# Fitting a helical minibinder to MsrA

The site on peptide-methionine (S)-S-oxide reductase MsrA from Mycoplasmoidaceae posed a mixed chemical problem: aromatic and aliphatic side chains on its strands lay close to both acidic and basic groups. An 84-residue minibinder had to cover the former while accommodating the latter. All structures and binding outcomes here came from computational prediction, not experiment.

Target sequence: MGMIVIGGGCFWGVQHLIRDISGVYHTTVGYANANENRPITYSQVCSGTTGAVEVVEVFYNKKILPLERLLNIVFQHVDPTTLNQQGNDKGSQYRSGVYFTDINDLPKITQFLKNLQHQYNQPIVTEVEHLRNYFLAEEYHQNYLIKNPNGYCHIKF

Starting binder: MSGLSPEERELVEDAREAISLLARKIYERAPGDPRRMAEEMLEVARDIARKMGLDEEIVLRIARRAVKEGDPEARRIFVELARQ

Modelled complex:
């Protein structure tokens, strides 16, 4: 089993994209790599003072779904060249990023982004970092687009 | 796992491995919160069973054991919630 944490704009849409990919076991939404390692809320993240990213925590079957394929599906819908924004969502919490706990994932992620760069004239700015902290978002954010099918989503399905 | 095809047995072993690792991760995230452990692991088990086409009872039994190994108090809550 693999685990990876992915930011690509509003986590409502990113979770909805990922949750039903074949080989994904479970997802949660939350806040990653905050400046301080203590629980934070949605309102605090939206203030822009926490340094945190809106992310999806992804648990998946490496045998069915290689990391590179998971990343390919996600980045077909996420612009990796926009700093601190995604679509109409502006703020550091909406920056794209891939956050790992297994060091063996790092070369796979960096090679994936190197290959992805060929599709873009602008530099890819997607953050690649070790996951330093993760705080589960409030329950009403979890699987938001299942609960609210007509809710905001920056991703077209 | 009497009566399972070789393919079904492989899926059950994959589910067992995933559930074991998820239970460890969830426990590490919030040690001493047996209700959160139980609630999240119940959701995990039901999602895995549905997505892999496995008998929910088999997967719930695997998850109950993993919850007990992580937090024995959480097992009681898990069993209670699973009856709903």

Each variant carried replacements in the binder and was compared with the template, the best design up to that point.

## D14S/E43Y

Asp14, on the binder's first helix, formed a salt bridge with target Lys63, while Glu43, on the second, grazed target His26 and Asn143. Replacing both left predicted binding about the same. Ser14 gave up the bridge and Tyr43 hydrogen-bonded to target Arg19, so loss and gain may have cancelled. The starting design remained the template.

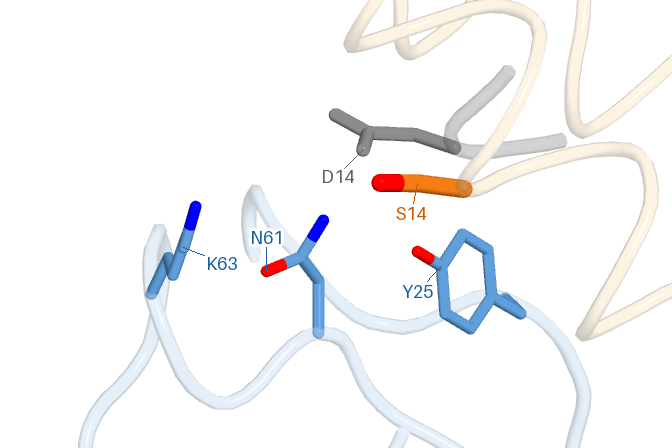
D14S beside target Tyr25, Asn61 and Lys63, with the old side chain gray, the new one orange and target residues blue. Only one of the repeated predictions is pictured each time, with dashes for its possible hydrogen bonds; the description keeps to bonds found in a majority of the models.

## E43D

This replacement shortened the acid lying near target His26 and Asn143. The predicted effect was negligible, and it was not kept. Asp43 still only brushed His26, suggesting that either acid contributed little.

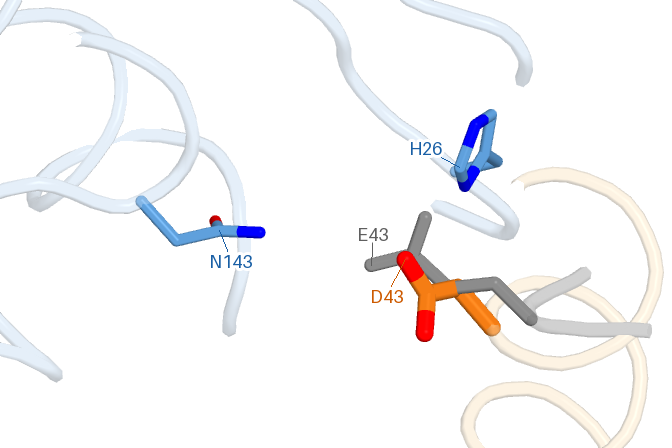
E43D with target His26 and Asn143.

## E40R/R50I

On helix 2, Glu40 lightly touched target His26 and Thr28, and Arg50 sat near the like-charged target Arg19. The pair was predicted to boost binding and became the template. Arg40 lay against target Leu136 and formed a salt bridge with Glu139, while Ile50 made no persistent contact. Binder Asp47 also gained a hydrogen bond to His26. The new bridge, relief of repulsion, or both could have helped.

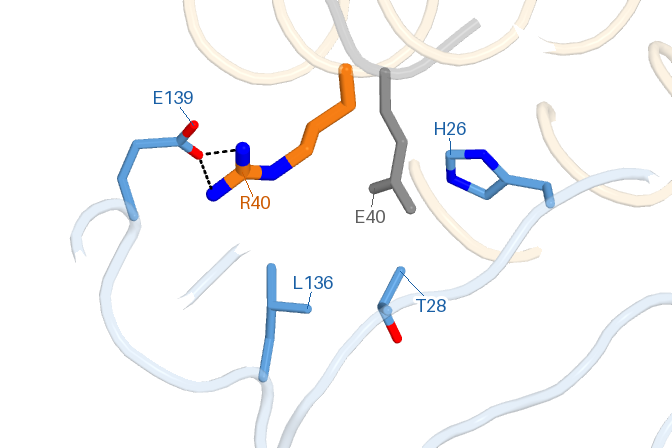
E40R with target His26, Thr28, Leu136 and Glu139.

## D14R/E43K

Asp14 now only skimmed target Tyr25, Asn61 and Lys63, and Glu43 lay near the acidic target Glu139. Reversing both charges was predicted to diminish binding sharply, so the template stood. Lys43 paired with Glu139, but Arg14 brought positive charge close to Lys63. That repulsion may have outweighed the new bridge, although neither replacement was tested alone.

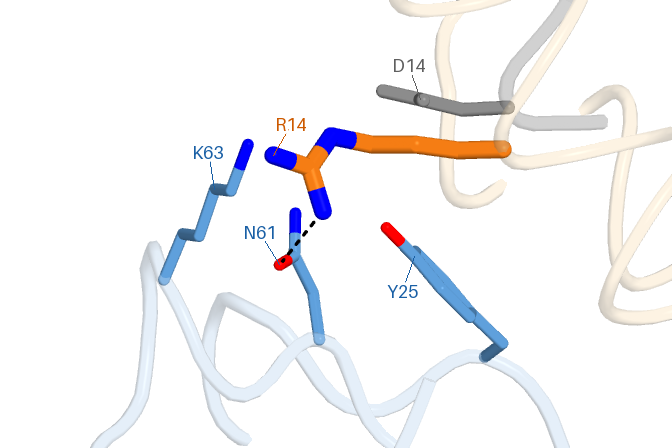
D14R with target Tyr25, Asn61 and Lys63.

## D14P/R29Y

Asp14 was loosely engaged, whereas Arg29, further along helix 1, bridged to target Glu57 and rested on Tyr134. The predicted effect was strongly negative, and the variant was dropped. Pro14 had no stable contact, and Tyr29 kept Tyr134 but met Glu57 through a hydrogen bond. Proline may have strained the helix, and losing the ion pair could have added to the cost.

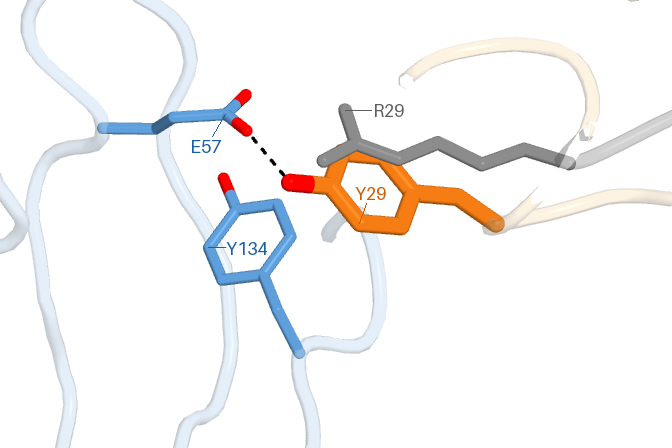
R29Y with target Glu57 and Tyr134.

## K51D

Lys51 of helix 2 lay against target Tyr25 and hydrogen-bonded to the backbone of Arg19, despite their like charges. Aspartate was predicted to destabilize the complex and was not retained. The binder moved, with Asp51 hydrogen-bonding to Tyr25 and touching target Ile64, while binder Leu22 and Val44 left His26. Lysine's reach and its ability to donate a hydrogen bond probably helped hold the helix in place.

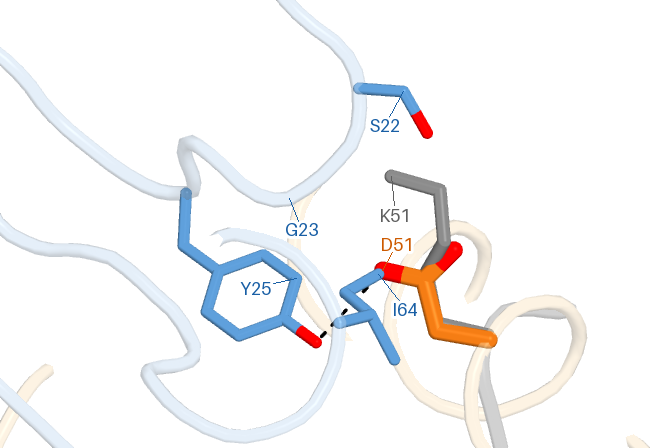
K51D with target Ser22, Gly23, Tyr25 and Ile64, the old binder superimposed on the new pose.

## A18K/D47N

Ala18 of helix 1 contacted target Met1, and Asp47 of helix 2 hydrogen-bonded to target His26. Predicted binding fell steeply, leaving the template in place. The variant could not be positioned reliably, so its contacts offered no explanation. A charged lysine beside methionine was one plausible liability, and neutralizing Asp47 was another.

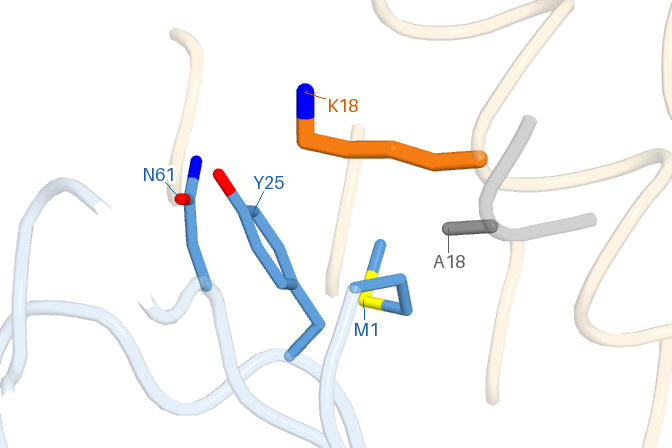
A18K with target Met1, Tyr25 and Asn61.

## A18V

Here the alanine against target Met1 alone was replaced. Valine was predicted to stabilize the complex greatly, and this variant became the template. Val18 reached both Met1 and Phe59, and the binder settled into a new position. Its Leu11 and Asp14 engaged target Tyr25, while Arg29 left Glu57 and Tyr134. The extra methyl groups probably filled nonpolar space that alanine had left open.

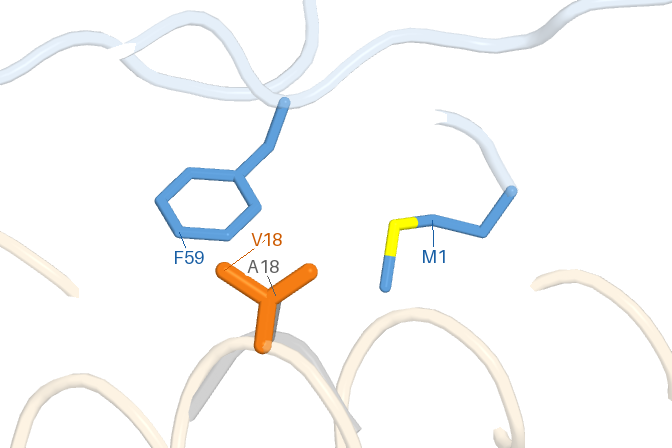
A18V with target Met1 and Phe59, the old binder superimposed on the new pose.

## K25R

Binder Lys25, on helix 1, formed a salt bridge with target Glu57. Arginine made no appreciable difference to predicted binding, so lysine stayed. Arg25 preserved the bridge and added contact with target Tyr134 and Leu136, but binder Asp14 lost its hold on Tyr25. Either basic side chain appeared adequate opposite Glu57.

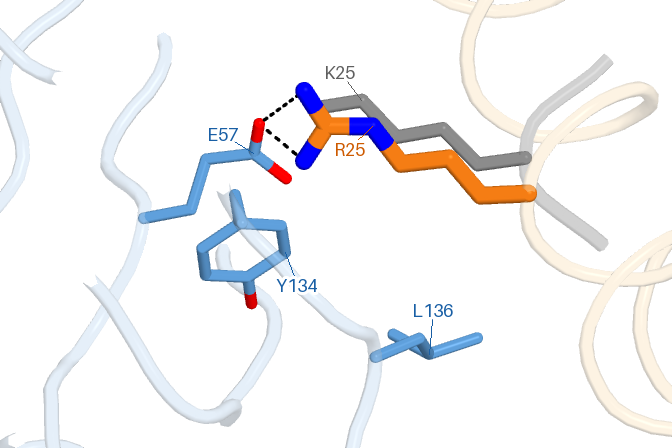
K25R with target Glu57, Tyr134 and Leu136.

## R40Q/I48N

Arg40 paired with target Glu139, and Ile48, also on helix 2, leaned against target His26. Together the two amides were predicted to diminish binding severely and were discarded. Gln40 hardly reached Glu139, Asn48 hydrogen-bonded to the backbone of target Tyr25, and the binder slid, losing Leu11's contact with Tyr25. The hydrogen bond may have been poor compensation for the lost nonpolar surface and salt bridge.

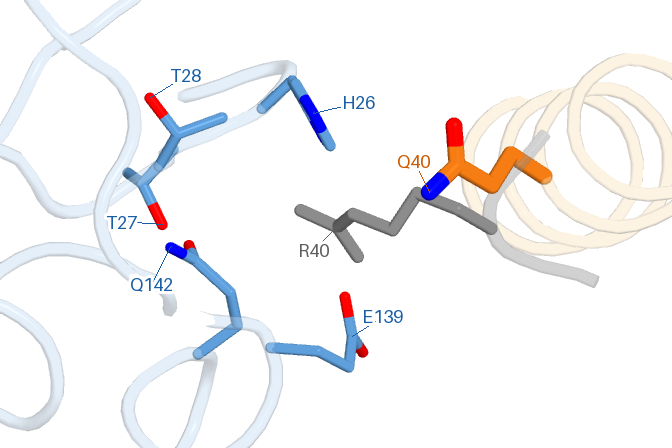
R40Q with target His26, Thr27, Thr28, Glu139 and Gln142.

## L22W

Leu22 of helix 1 nestled against target His26 and Phe59. With tryptophan, the predicted effect was strongly negative, and leucine was kept. Trp22 hydrogen-bonded to His26 and touched target Thr28 but no longer Phe59, while binder Asp47 and Ile48 lost their packing against His26. The indole was probably too bulky for a spot where both helices converged.

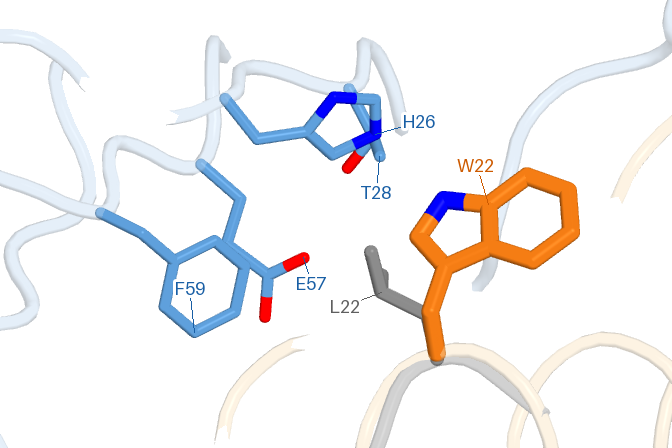
L22W with target His26, Thr28, Glu57 and Phe59.

## M52R

Met52 of helix 2 lay against target Tyr25. Arginine was predicted to destabilize the complex markedly and was not adopted. No dependable binding arrangement emerged, leaving the cause uncertain, though a charged group may have been a poor substitute for methionine's nonpolar cover of the ring.

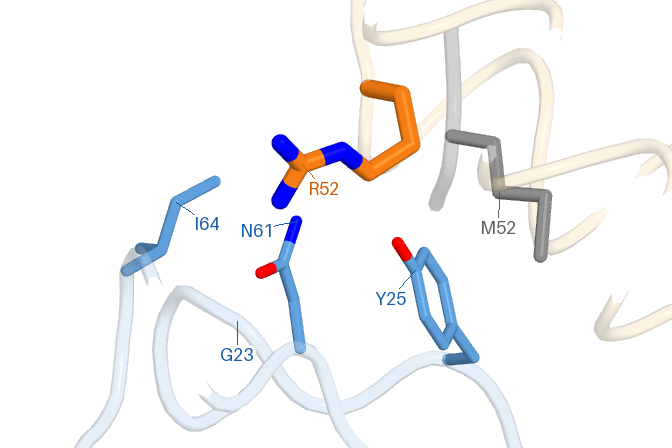
M52R with target Gly23, Tyr25, Asn61 and Ile64.

## R36K/K51E

Arg36 of helix 2 just reached target Glu139, while Lys51 engaged target Tyr25, the Arg19 backbone and now Asp20 through a salt bridge. The template held, as these replacements were predicted to diminish binding heavily. Lys36 had no lasting contact, Glu51 retained only Tyr25, and binder Arg40 lost its bridge to Glu139. As with K51D, an acid could not take over lysine's polar interactions, though R36K may have shared the blame.

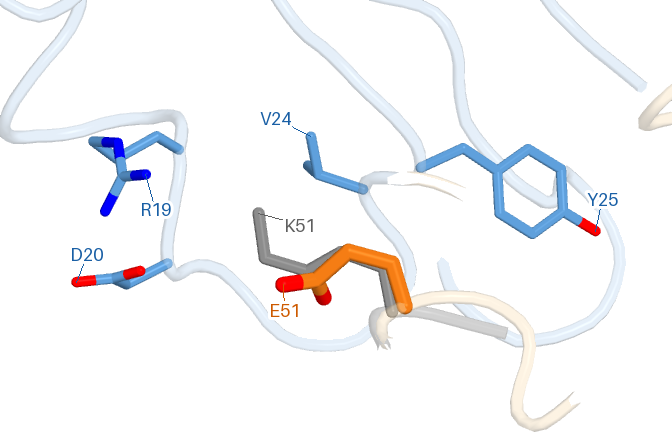
K51E with target Arg19, Asp20, Val24 and Tyr25.

## R29W/D47K

Arg29 now hydrogen-bonded to the backbone of target Leu136 and bridged to Glu138, while Asp47 both lay against and hydrogen-bonded to target His26. The predicted effect was negative, and neither replacement was kept. Trp29 rested on Leu136 and Glu138 without those polar bonds, and Lys47 merely grazed target Asn143. Either loss could have accounted for the decline.

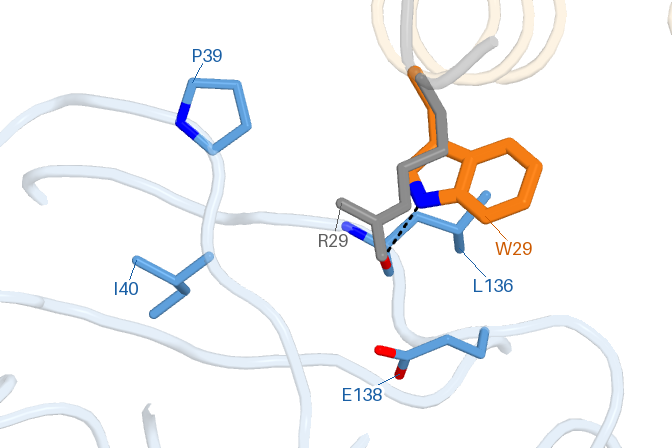
R29W with target Pro39, Ile40, Leu136 and Glu138.

## L21I/R40E

Leu21 of helix 1 only skirted target Phe59, and Arg40 bridged to target Glu139. This combination, which restored the original Glu40, was predicted to boost binding and became the template. Ile21 sat against Phe59, binder Leu22 gained target Thr28, and Glu40 stayed beside Glu139 with no bridge. Closer nonpolar packing was the likelier benefit, though it was not isolated, and the Arg40 bridge evidently was dispensable here.

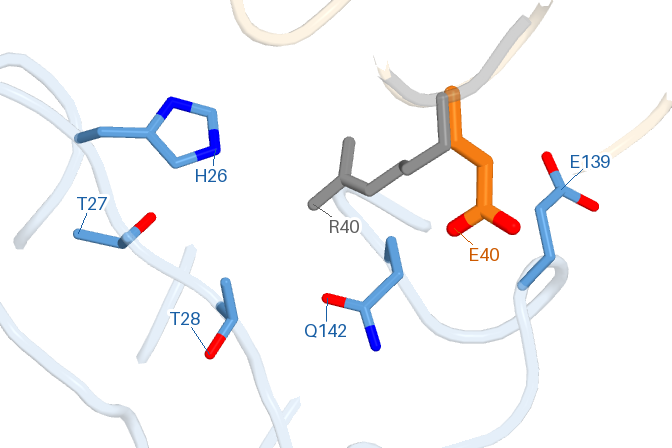
R40E with target His26, Thr27, Thr28, Glu139 and Gln142.

## E17A/L22F

On helix 1, Glu17 touched target Met1, and Leu22 spanned target His26, Thr28 and Phe59. The variant was predicted to destabilize the complex substantially and was set aside. Ala17 scarcely reached Met1, Phe22 traded His26 and Phe59 for Leu136, and binder Asp47 lost its hydrogen bond to His26. As with tryptophan, a ring seemed to fit poorly at position 22, although trimming Glu17 may also have mattered.

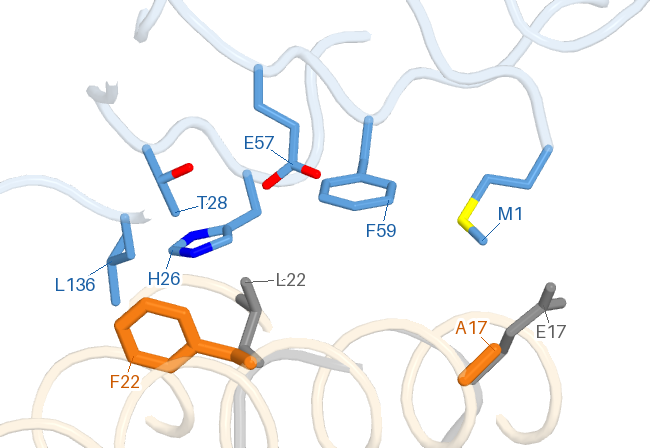
L22F and E17A with target Met1, His26, Thr28, Glu57, Phe59 and Leu136.

## L22K/E40M

Leu22 covered target His26, Thr28 and Phe59, while Glu40 adjoined target Glu139. These replacements were predicted to diminish binding, so the template was unchanged. Met40 remained against Glu139. Lys22 left Phe59, hydrogen-bonded to Thr28 and paired with target Glu57, whose bridge to binder Lys25 disappeared. The variant may simply have swapped one ion pair for another while sacrificing nonpolar contact.

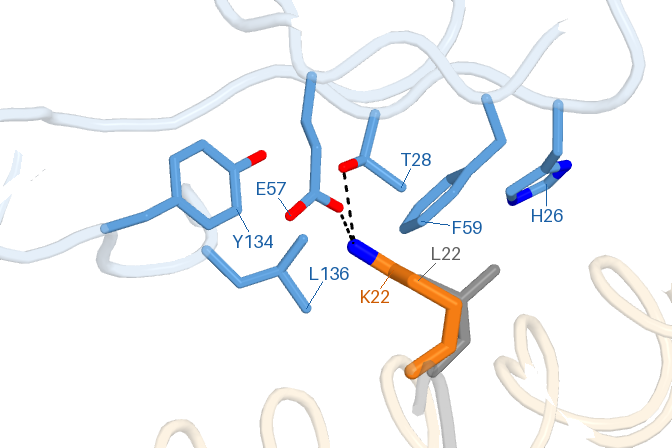
L22K with target His26, Thr28, Glu57, Phe59, Tyr134 and Leu136.

## The final design and what MsrA wants

The best design was the L21I/R40E variant, which differed from the start by A18V/L21I/R50I. It was predicted to bind far better than the starting design, with a confidently modelled interface.

Final binder: MSGLSPEERELVEDAREVISILARKIYERAPGDPRRMAEEMLEVARDIAIKMGLDEEIVLRIARRAVKEGDPEARRIFVELARQ

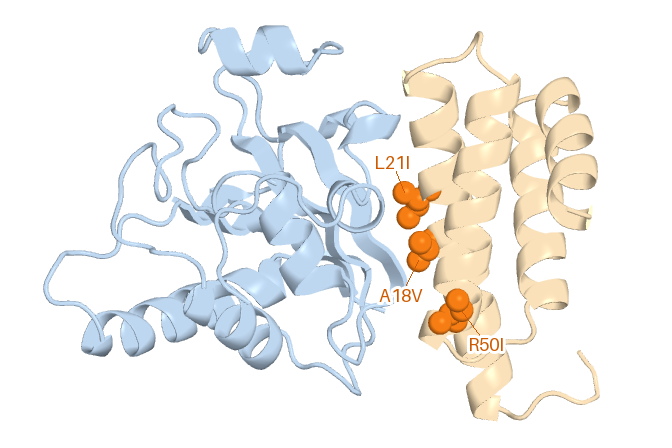
The final complex, with the target pale blue, the binder pale orange and side chains that differ from the start as orange spheres.

The predictions favored compact aliphatic side chains on helix 1: Val18 against target Met1 and Phe59, Ile21 against Phe59, and Leu22 across His26, Thr28 and Phe59. Valine had the clearest support, since it was introduced alone. On helix 2, they favored nonpolar Ile48 against target His26 and Met52 against Tyr25.

Around this core, the preferred polar groups were Asp47 at target His26, Lys51 reaching Asp20 and the Arg19 backbone, lysine or arginine at binder position 25 opposite Glu57, and Arg29 by the loop following target Leu136. Binder position 43 accepted either acid, and position 40 did not require a salt bridge.

The predictions argued against tryptophan at binder position 22, acids at 51 and arginine at 52. With less certainty, because they came in pairs, they also disfavored phenylalanine or lysine at 22, lysine at 18, arginine or proline at 14, aromatics at 29, asparagine at 48 and loss of the acid at 47.